Shaping an antibody Fv against a FAS1 domain

The target is a FAS1 domain-containing protein from an unclassified Phenylobacterium, and the sequence here may be just one domain of it.

Target sequence: MVAQAQDAAPAAGPIAVQGDLVDTLKLSGRFNTFVGGIDATNLTGLLKTNKNLTVFAPTDSAFAAMPADKLAQLKSDKAAMQRFVLHHVVNAPIDSSKIKGAKGPIPSGAGDTILLDGSDEGGKLKVDGATIVQADLHTGSGLLHVVDRVLVAGEGDAEAPAAPAS

The site is a mostly helical surface bordered by loops. The binder is an antibody Fv, made of the variable domains of a heavy chain (HC) and a light chain (LC).

Starting design: VH: QVQLVESGGNVVQPGRSLRLSCTASGFTFSSYNMHWVRQAPDKGLEWVAIILPAGVLKFYADSVKGRFTISRDNSKDTLYLQMNSLRAEDTAVYYCAKELYPDQGTEGMDVWGQGTTVTVSS VL: DIQMTQSPSTLSASVGDRVTITCRASQSVKSWLAWYQQKPGKAPKLLIYKASSLQSGVPSRFSGSGSGTEFTLTISGLQPDDFATYYCQQVYDGFTFGQGTKVEIK

Here is the predicted structure of the unmutated complex.
């Protein structure tokens, strides 16, 4: 398998903004699973039209922690896929400065909550336990943060209080 | 029977406000995207707004952004459209409409109300 | 903004005719297109969704086809009940309707 691995390796550099939020995700080539969910549920137009959205976008490698049968179940259920995608969306412009030093829940586009956690002394910014690996991508249609894991409600810091239901 | 009934249409002067309601029955209202669509006299259809099931995400046509607010009360199975700073070009029949499938993106609007008429004139 | 242009604007036909209405998008909408029928004084009725899927309760003489930027609605064997105005709507990037096509009795 000597030659094949060389051609398949993705670029490891930072994500560059290329137009609007959805364009940036698509053109980078590193968000194929997440973009697939957006396309399958026809959320593309909605995500392009609202300048106040913040999206926490998991890379394809971020899906590695998700068991393959869970991912397949998600892909086969459009209602679940929509809820999953909208859990990564916030209807407010949440840049990294609003996360630093803060800890607490905010409403997601799915109607549940995302736990923001900027309390790490090393400066890591977390959402639902996922680390923001590239913050503050200001696209033409909203704010994009790149995360290293998919966001799952209730997966916050084990030492912190659980996100409040209210 | 799946049913949508709009109310609140009236004759108002430019610059005034009006609130439309749409009462839903016969389906699980809280699981569906809901839309407002309008039609000016002798004109075609114009989409106005969508609200997603949780009521958090809302999207508007450019012609109404900043003036109209869509909202829902899932405990009352009711959709609302708050219309501020009304203009003559807002004169239309306003329909509420239900998305085809629950908890999904957009594919089309399968159930519409009868419409409520808004007239903006001095 | 994705503009939707229907043709023709008005069409005269007789019962039994095969009628074709065209809808063109200014940019690709993939297959995210719906067709509606509207009679005077009534709300629109969904006929076709996702370009070619027939809505429940709609007669099989209605069919839709196309993808990308070009779409058609075909009525095979026009019936008296089919004289109405027809609208396409893209639901891919926004929710833009076409301007409508009125089908009139000849």
């Amino acid at each position: 398998m000597v030659a094949q691995a060389q051609d398949a390796a993705p670029a490891a550099g930072p994500i560059a903004v290329q137009g609007d939020l959805v364009d940036t995700l698509k053109l980078s080539g590193r968000f194929n699973t997440f973009v697939g969910g957006i396309d399958a549920t026809n959320l593309t137009g909605l995500l392009k039209t609202n300048k106040n959205l913040t999206v926490f976008a998991p890379t394809d490698s971020a899906f590695a922690a998700m068991p393959a049968d869970k991912l397949a179940q998600l892909k086969s259920d459009k209602a679940a896929m929509q809820r999953f995608v909208l859990h990564h969306v916030v209807n407010a412009p949440i840049d990294s400065s609003k996360i630093k030093g803060a800890k607490g829940p905010i409403p997601s586009g799915a109607g549940d909550t995302i736990l923001l956690d900027g309390s790490d002394e090393g400066g890591k910014l977390k959402v639902d336990g996922a680390t923001i690996v590239q913050a503050d991508l200001h696209t033409g249609s909203g704010l994009l943060h790149v995360v290293d894991r998919v966001l799952v409600a209730g997966e916050g810091d084990a030492e912190a209080p659980a996100a409040p239901a209210s | 029977q799946v049913q949508l009934v709009e109310s609140g249409g009236n004759v108002v002067q430019p610059g005034r406000s009006l609130r439309l309601s749409c009462t839903a029955s016969g389906f699980t209202f809280s699981s569906y995207n809901m839309h407002w669509v309008r039609q000016a006299p002798d004109k075609g259809l114009e989409w106005v707004a969508i609200i997603l099931p949780a009521g958090v995400l809302k999207f508007y046509a450019d012609s109404v952004k900043g003036r109209f607010t869509i909202s829902r009360d899932n405990s009352k199975d009711t959709l609302y459209l708050q219309m501020n700073s009304l203009r003559a070009e807002d004169t239309a029949v306003y329909y509420c409409a239900k998305e085809l499938y629950p908890d999904q993106g957009t594919e089309g609007m399968d159930v519409w109300g009868q419409g409520t008429t808004v007239t903006v004139s001095s | 903004d994705i503009q939707m242009t229907q043709s023709p604007s008005t069409l005269s036909a007789s019962v039994g005719d095969r009628v074709t209405i065209t809808c063109r998008a200014s940019q690709s909408v993939k297959s995210w297109l719906a067709w509606y029928q509207q009679k005077p004084g009534k709300a629109p009725k969904l006929l076709i969704y996702k370009a070619s899927s027939l809505q429940s309760g709609v007669p099989s003489r209605f069919s839709g086809s196309g993808s990308g930027t070009e779409f058609t609605l075909t009525i095979s064997g026009l019936q008296p009940d089919d004289f109405a105005t027809y609208y396409c709507q893209q639901v891919y990037d926004g929710f833009t309707f076409g301007q409508g096509t009125k089908v009139e009795i000849k």

Binder residues carry HC or LC, and residues without a prefix belong to the target. Numbering is sequential along each chain and follows no antibody scheme. All structures and binding outcomes here are computed estimates, and none has been measured.

At the start, target L46 is surrounded by HC I50, HC L52, HC F59 and LC F95. CDR-H2 also reaches L86 and the loops bearing N91 and G109, while CDR-H3 meets T41, N42, K78 and Q82. Each mutant is built on and compared with the best design so far, called the reference.

We begin with HC D103G + HC Q104I + LC K30S. HC D103 rests against A79, HC Q104 touches K78 and makes a backbone hydrogen bond to Q82, and LC K30 sits near the similarly charged K26. Against the reference, these mutations are predicted to leave the Fv a poorer binder. No reliable pose emerges, so contacts cannot say which mutation is responsible. The starting design remains the reference.

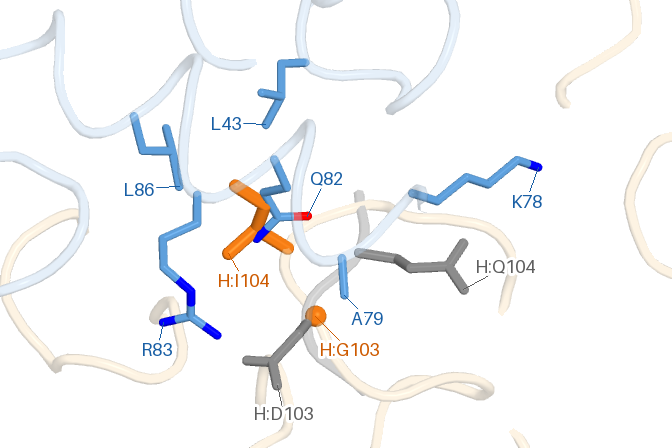
HC Q104I + HC D103G laid onto the earlier pose near K78, A79 and Q82, with old side chains gray, new ones orange and target residues blue. In every panel, a dashed line is a polar contact in that particular model; the text follows the consensus of the predictions, so the two can differ.

The next mutant is HC D103G + LC W32A, replacing the aspartate on A79 and a CDR-L1 tryptophan that lies against N42. The modelled interface is plausibly more stable, and this becomes the reference. HC G103 only grazes Q82, and LC A32 has no lasting contact. HC Q104 now lies against Q82 and L86, HC T106 trades its hydrogen bonds to N42 for contact with L46, and HC K65 loses its bond to T49. Glycine's flexibility or the space left by tryptophan may let CDR-H3 settle differently, but neither mutation is tested alone.

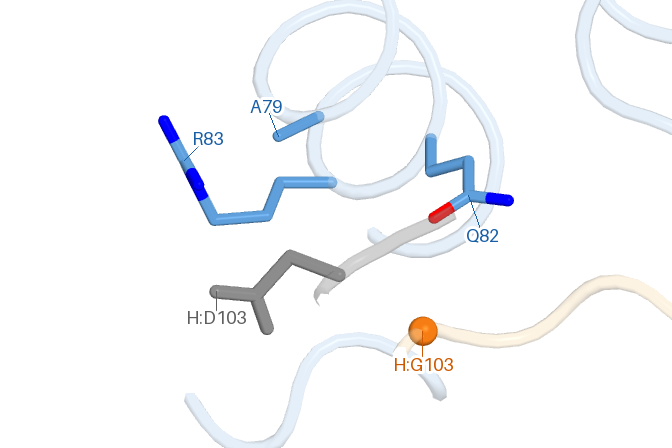
HC D103G beside target A79, Q82 and R83.

Now take HC V56N + HC Q104Y + HC G108A. HC V56 touches P107 and bonds through its backbone to N91, HC Q104 engages Q82 and L86, and HC G108 has no regular partner. The predicted association seems to deteriorate sharply, and the mutant is set aside. It has no dependable pose. Tyrosine might crowd the helix bearing Q82, though either other mutation could be at fault.

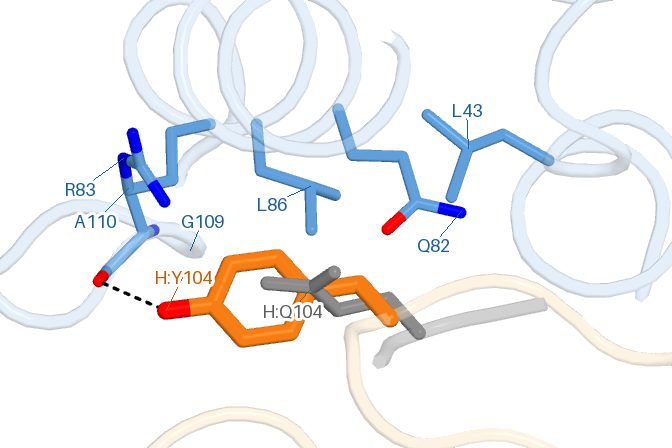
HC Q104Y with target L43, Q82, R83 and L86.

HC L52M changes only the CDR-H2 leucine that sits against L46 and L86. This variant is expected to lose much of its affinity, and it cannot be placed on the target with confidence. Methionine is also hydrophobic, but longer and unbranched, which suggests that leucine's shape matters here. Leucine stays.

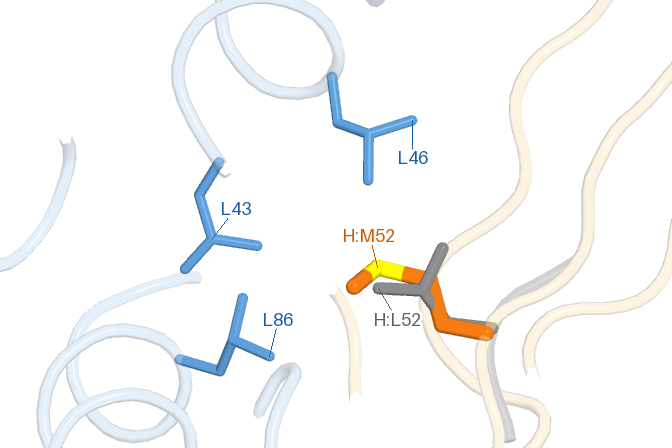
HC L52M among target L43, L46 and L86.

Consider HC N33M + HC Y101P + HC T106S. Of the old residues, only HC T106 steadily touches the target, at L46. The predicted call is enhanced binding, and all three mutations enter the reference. The pose shifts: HC M33 in CDR-H1 reaches L46, HC S106 brushes N42, and HC P101 makes no steady contact. HC P102 takes over from HC Q104 against Q82, while N42 gains a backbone hydrogen bond from HC G103 and contact with HC E107. Methionine may suit the nonpolar patch and proline may stiffen the loop, but the credit cannot be divided.

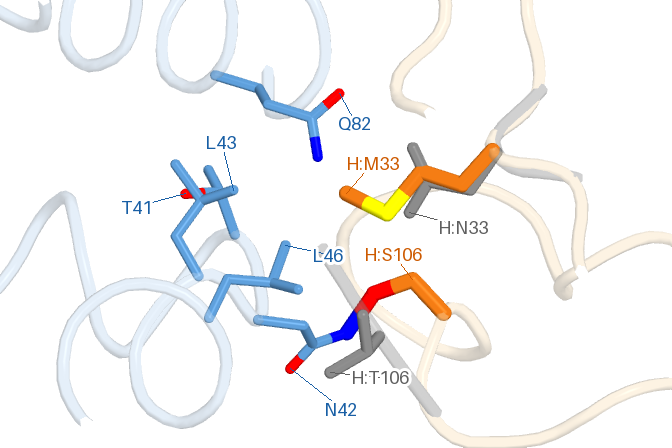
HC T106S + HC N33M near target N42 and L46, with the old binder laid onto the new pose.

HC S31D puts a negative charge at a CDR-H1 position with no consistent target contact. With this mutation, computed affinity will probably stay put. The aspartate finds no partner either, which likely explains the result, although the bond from HC G103 to N42 disappears. The reference is unchanged.

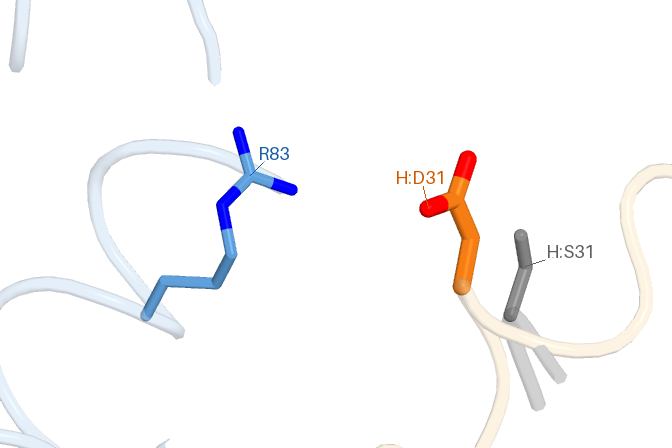
HC S31D and target R83.

HC A54F enlarges a CDR-H2 alanine that touches A110. Against the reference, it is predicted to make a far poorer binder, and it is dropped. There is no trustworthy pose to inspect, but a reasonable guess is that this target loop has room for a methyl group and too little for a ring.

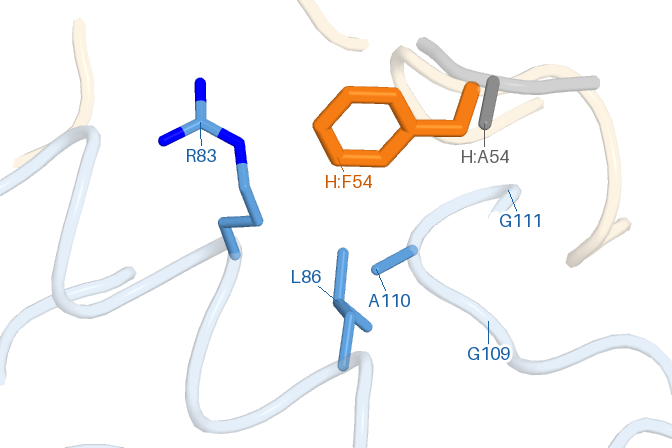
HC A54F by target G109, A110 and G111.

In HC I50D + HC A54S + LC D93Y, the old residues touch L46, A110 and K48, respectively. The modelled interface is plausibly much less stable, and none of these mutations is kept. No convincing pose is found. Burying a charge beside L46 could be costly, as could removing an acid near K48 or adding a hydroxyl at A110, and this mutant does not separate them.

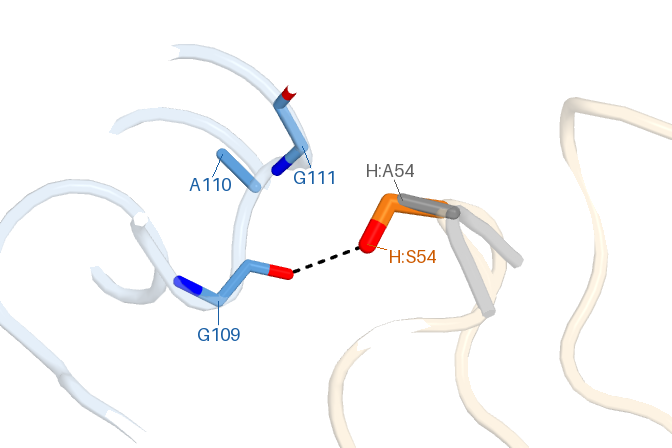
HC A54S next to the target loop from G109 to G111.

LC F95Y adds a hydroxyl to the CDR-L3 ring that meets L46. In the prediction, association seems to hold. Tyrosine still lies against L46, though HC P102 loses touch with Q82. The shared ring apparently does the same job, and the reference keeps phenylalanine.

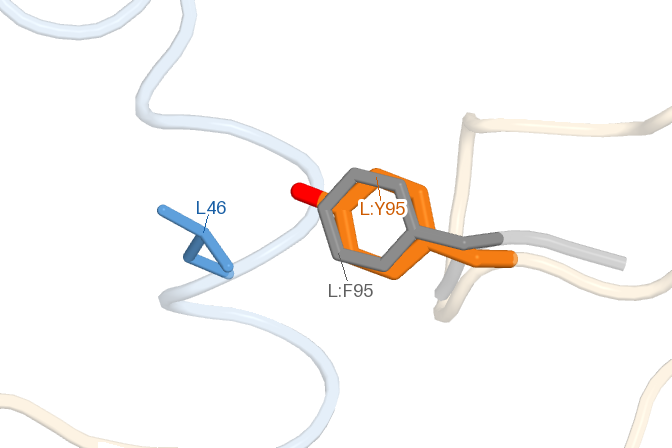
LC F95Y with target L46.

HC L100P + HC S106T alters CDR-H3, where HC L100 has no steady contact and HC S106 only skims N42. This variant is expected to keep about the affinity of the reference, and is not adopted. The proline likewise lacks a partner and the threonine skims N42, while HC G103 and HC E107 lose their contacts with that asparagine. Those contacts may therefore contribute little.

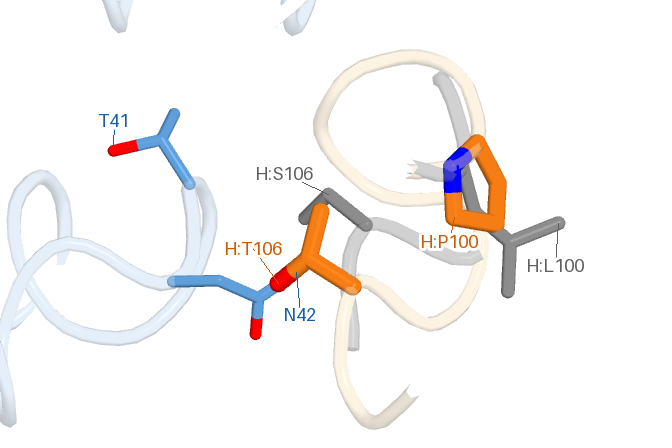
HC S106T + HC L100P near target T41 and N42.

We turn to HC L52Y, which puts a phenol ring in place of the leucine on L46 and L86. The predicted call is greatly reduced binding, so leucine again stays. The pose is too uncertain to give contacts. Tyrosine's bulk and polar tip may fit poorly between the target's leucines.

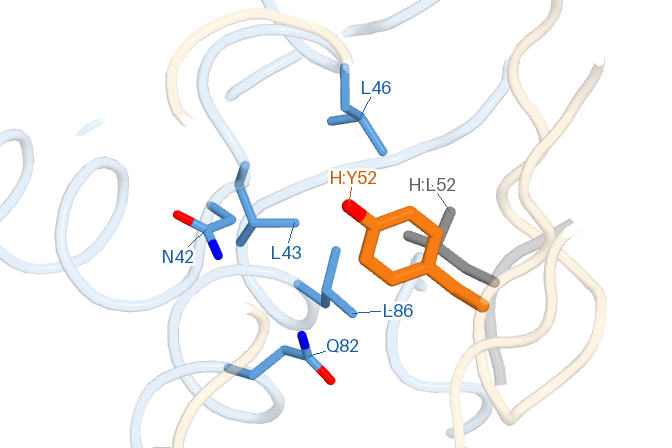
HC L52Y with target L43, L46, Q82 and L86.

HC V56R replaces a valine that now touches G109 and bonds through its backbone to N91. With this mutation, predicted affinity will probably decrease, and valine is retained. The backbone bond survives, but arginine contacts P107 and G111 instead of G109, and the bond from HC G103 to N42 is lost. A long, charged side chain that gains no salt bridge may suit this loop less than a compact one.

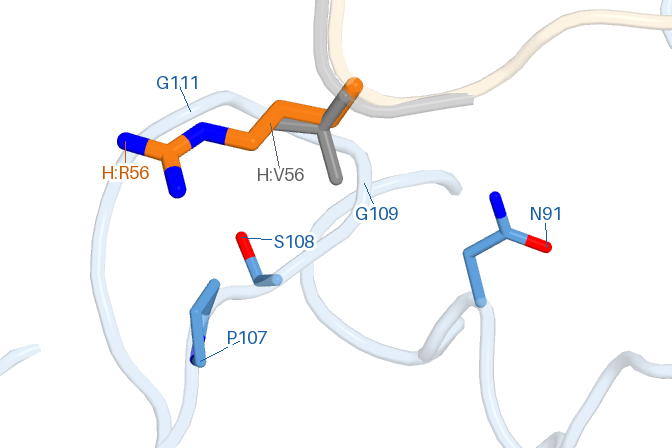
HC V56R among target N91, P107, G109 and G111.

HC L52F exchanges the leucine on L46 and L86 for a nonpolar ring. It is predicted to leave the Fv a far poorer binder than the reference, and is discarded. Phenylalanine touches both leucines and adds L43, but the pose shifts. HC L57 gains L86, HC K65 bonds to T49 and LC D93 meets G45, while HC M33 leaves L46, LC Y92 leaves K48 and HC G103 loses its bond to N42. New contacts need not mean a better fit. As with methionine and tyrosine, the likely problem is shape.

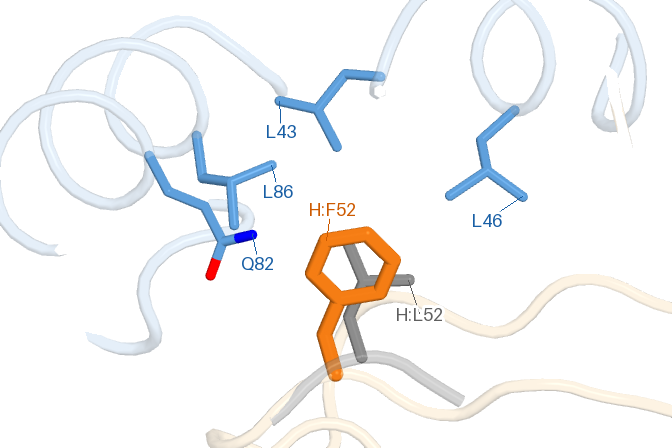
HC L52F alongside target L43, L46, Q82 and L86.

HC F59A removes a CDR-H2 ring that lies against L46, N50 and L53. The modelled interface is plausibly much more stable, and the mutant becomes the reference. HC A59 and the framework residue HC W47 both touch T49, HC L57 reaches L46, and LC D93 forms a salt bridge with K51. HC M33 and HC I50 lose L46, and HC G103 loses its bond to N42. The ring may have been holding the stretch around T49 away from the binder.

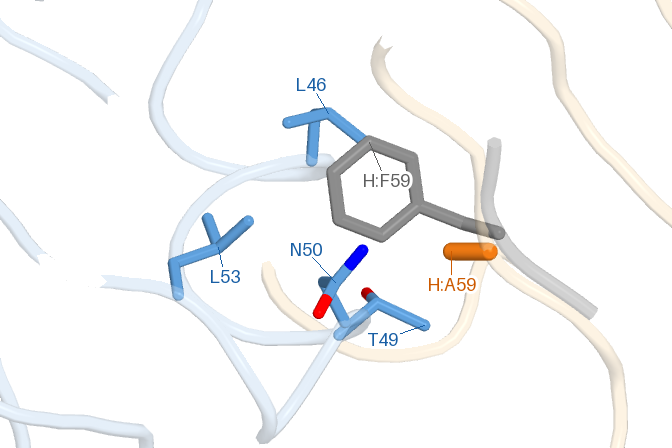
HC F59A with target L46, T49, N50 and L53.

This is the best design overall, predicted to bind far better than the start, with a confidently modelled interface. It carries HC N33M + HC F59A + HC Y101P + HC D103G + HC T106S + LC W32A.

Final design: VH: QVQLVESGGNVVQPGRSLRLSCTASGFTFSSYMMHWVRQAPDKGLEWVAIILPAGVLKAYADSVKGRFTISRDNSKDTLYLQMNSLRAEDTAVYYCAKELPPGQGSEGMDVWGQGTTVTVSS VL: DIQMTQSPSTLSASVGDRVTITCRASQSVKSALAWYQQKPGKAPKLLIYKASSLQSGVPSRFSGSGSGTEFTLTISGLQPDDFATYYCQQVYDGFTFGQGTKVEIK

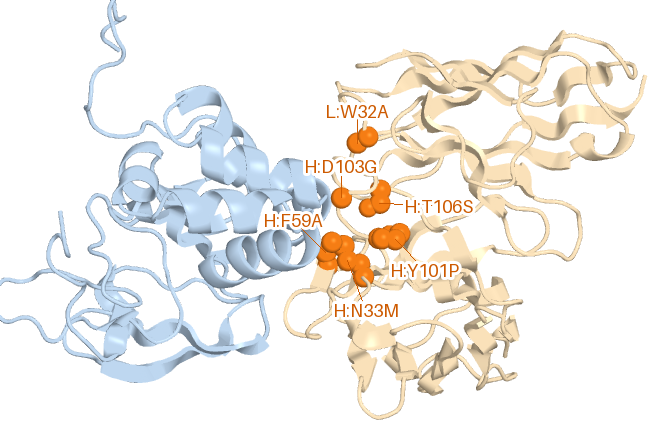
The whole final complex, with the target pale blue, the binder pale orange and side chains that differ from the start as orange spheres.

The predictions favor a CDR-H2 built from modestly sized nonpolar side chains: HC L52 against L46 and L86, HC L57 against L46 and V89, and compact HC A54 and HC V56 along the loop at G109 and A110. Alanine at HC 59, facing T49, gives the one gain traceable to a single mutation. Backbone hydrogen bonds to N50 and N91 complete this face.

In CDR-L3, the favored design places LC Y92 against T44 and K48, acidic LC D93 by K51, and aromatic LC F95 against G45 and T49. In CDR-H3, the small HC G103 and HC S106 make backbone bonds to A40 and N42, although both arrived alongside other mutations. The predictions argue against methionine or aromatics at HC 52, phenylalanine at HC 54 or HC 59, and arginine at HC 56. On this surface they favor close fit over added bulk.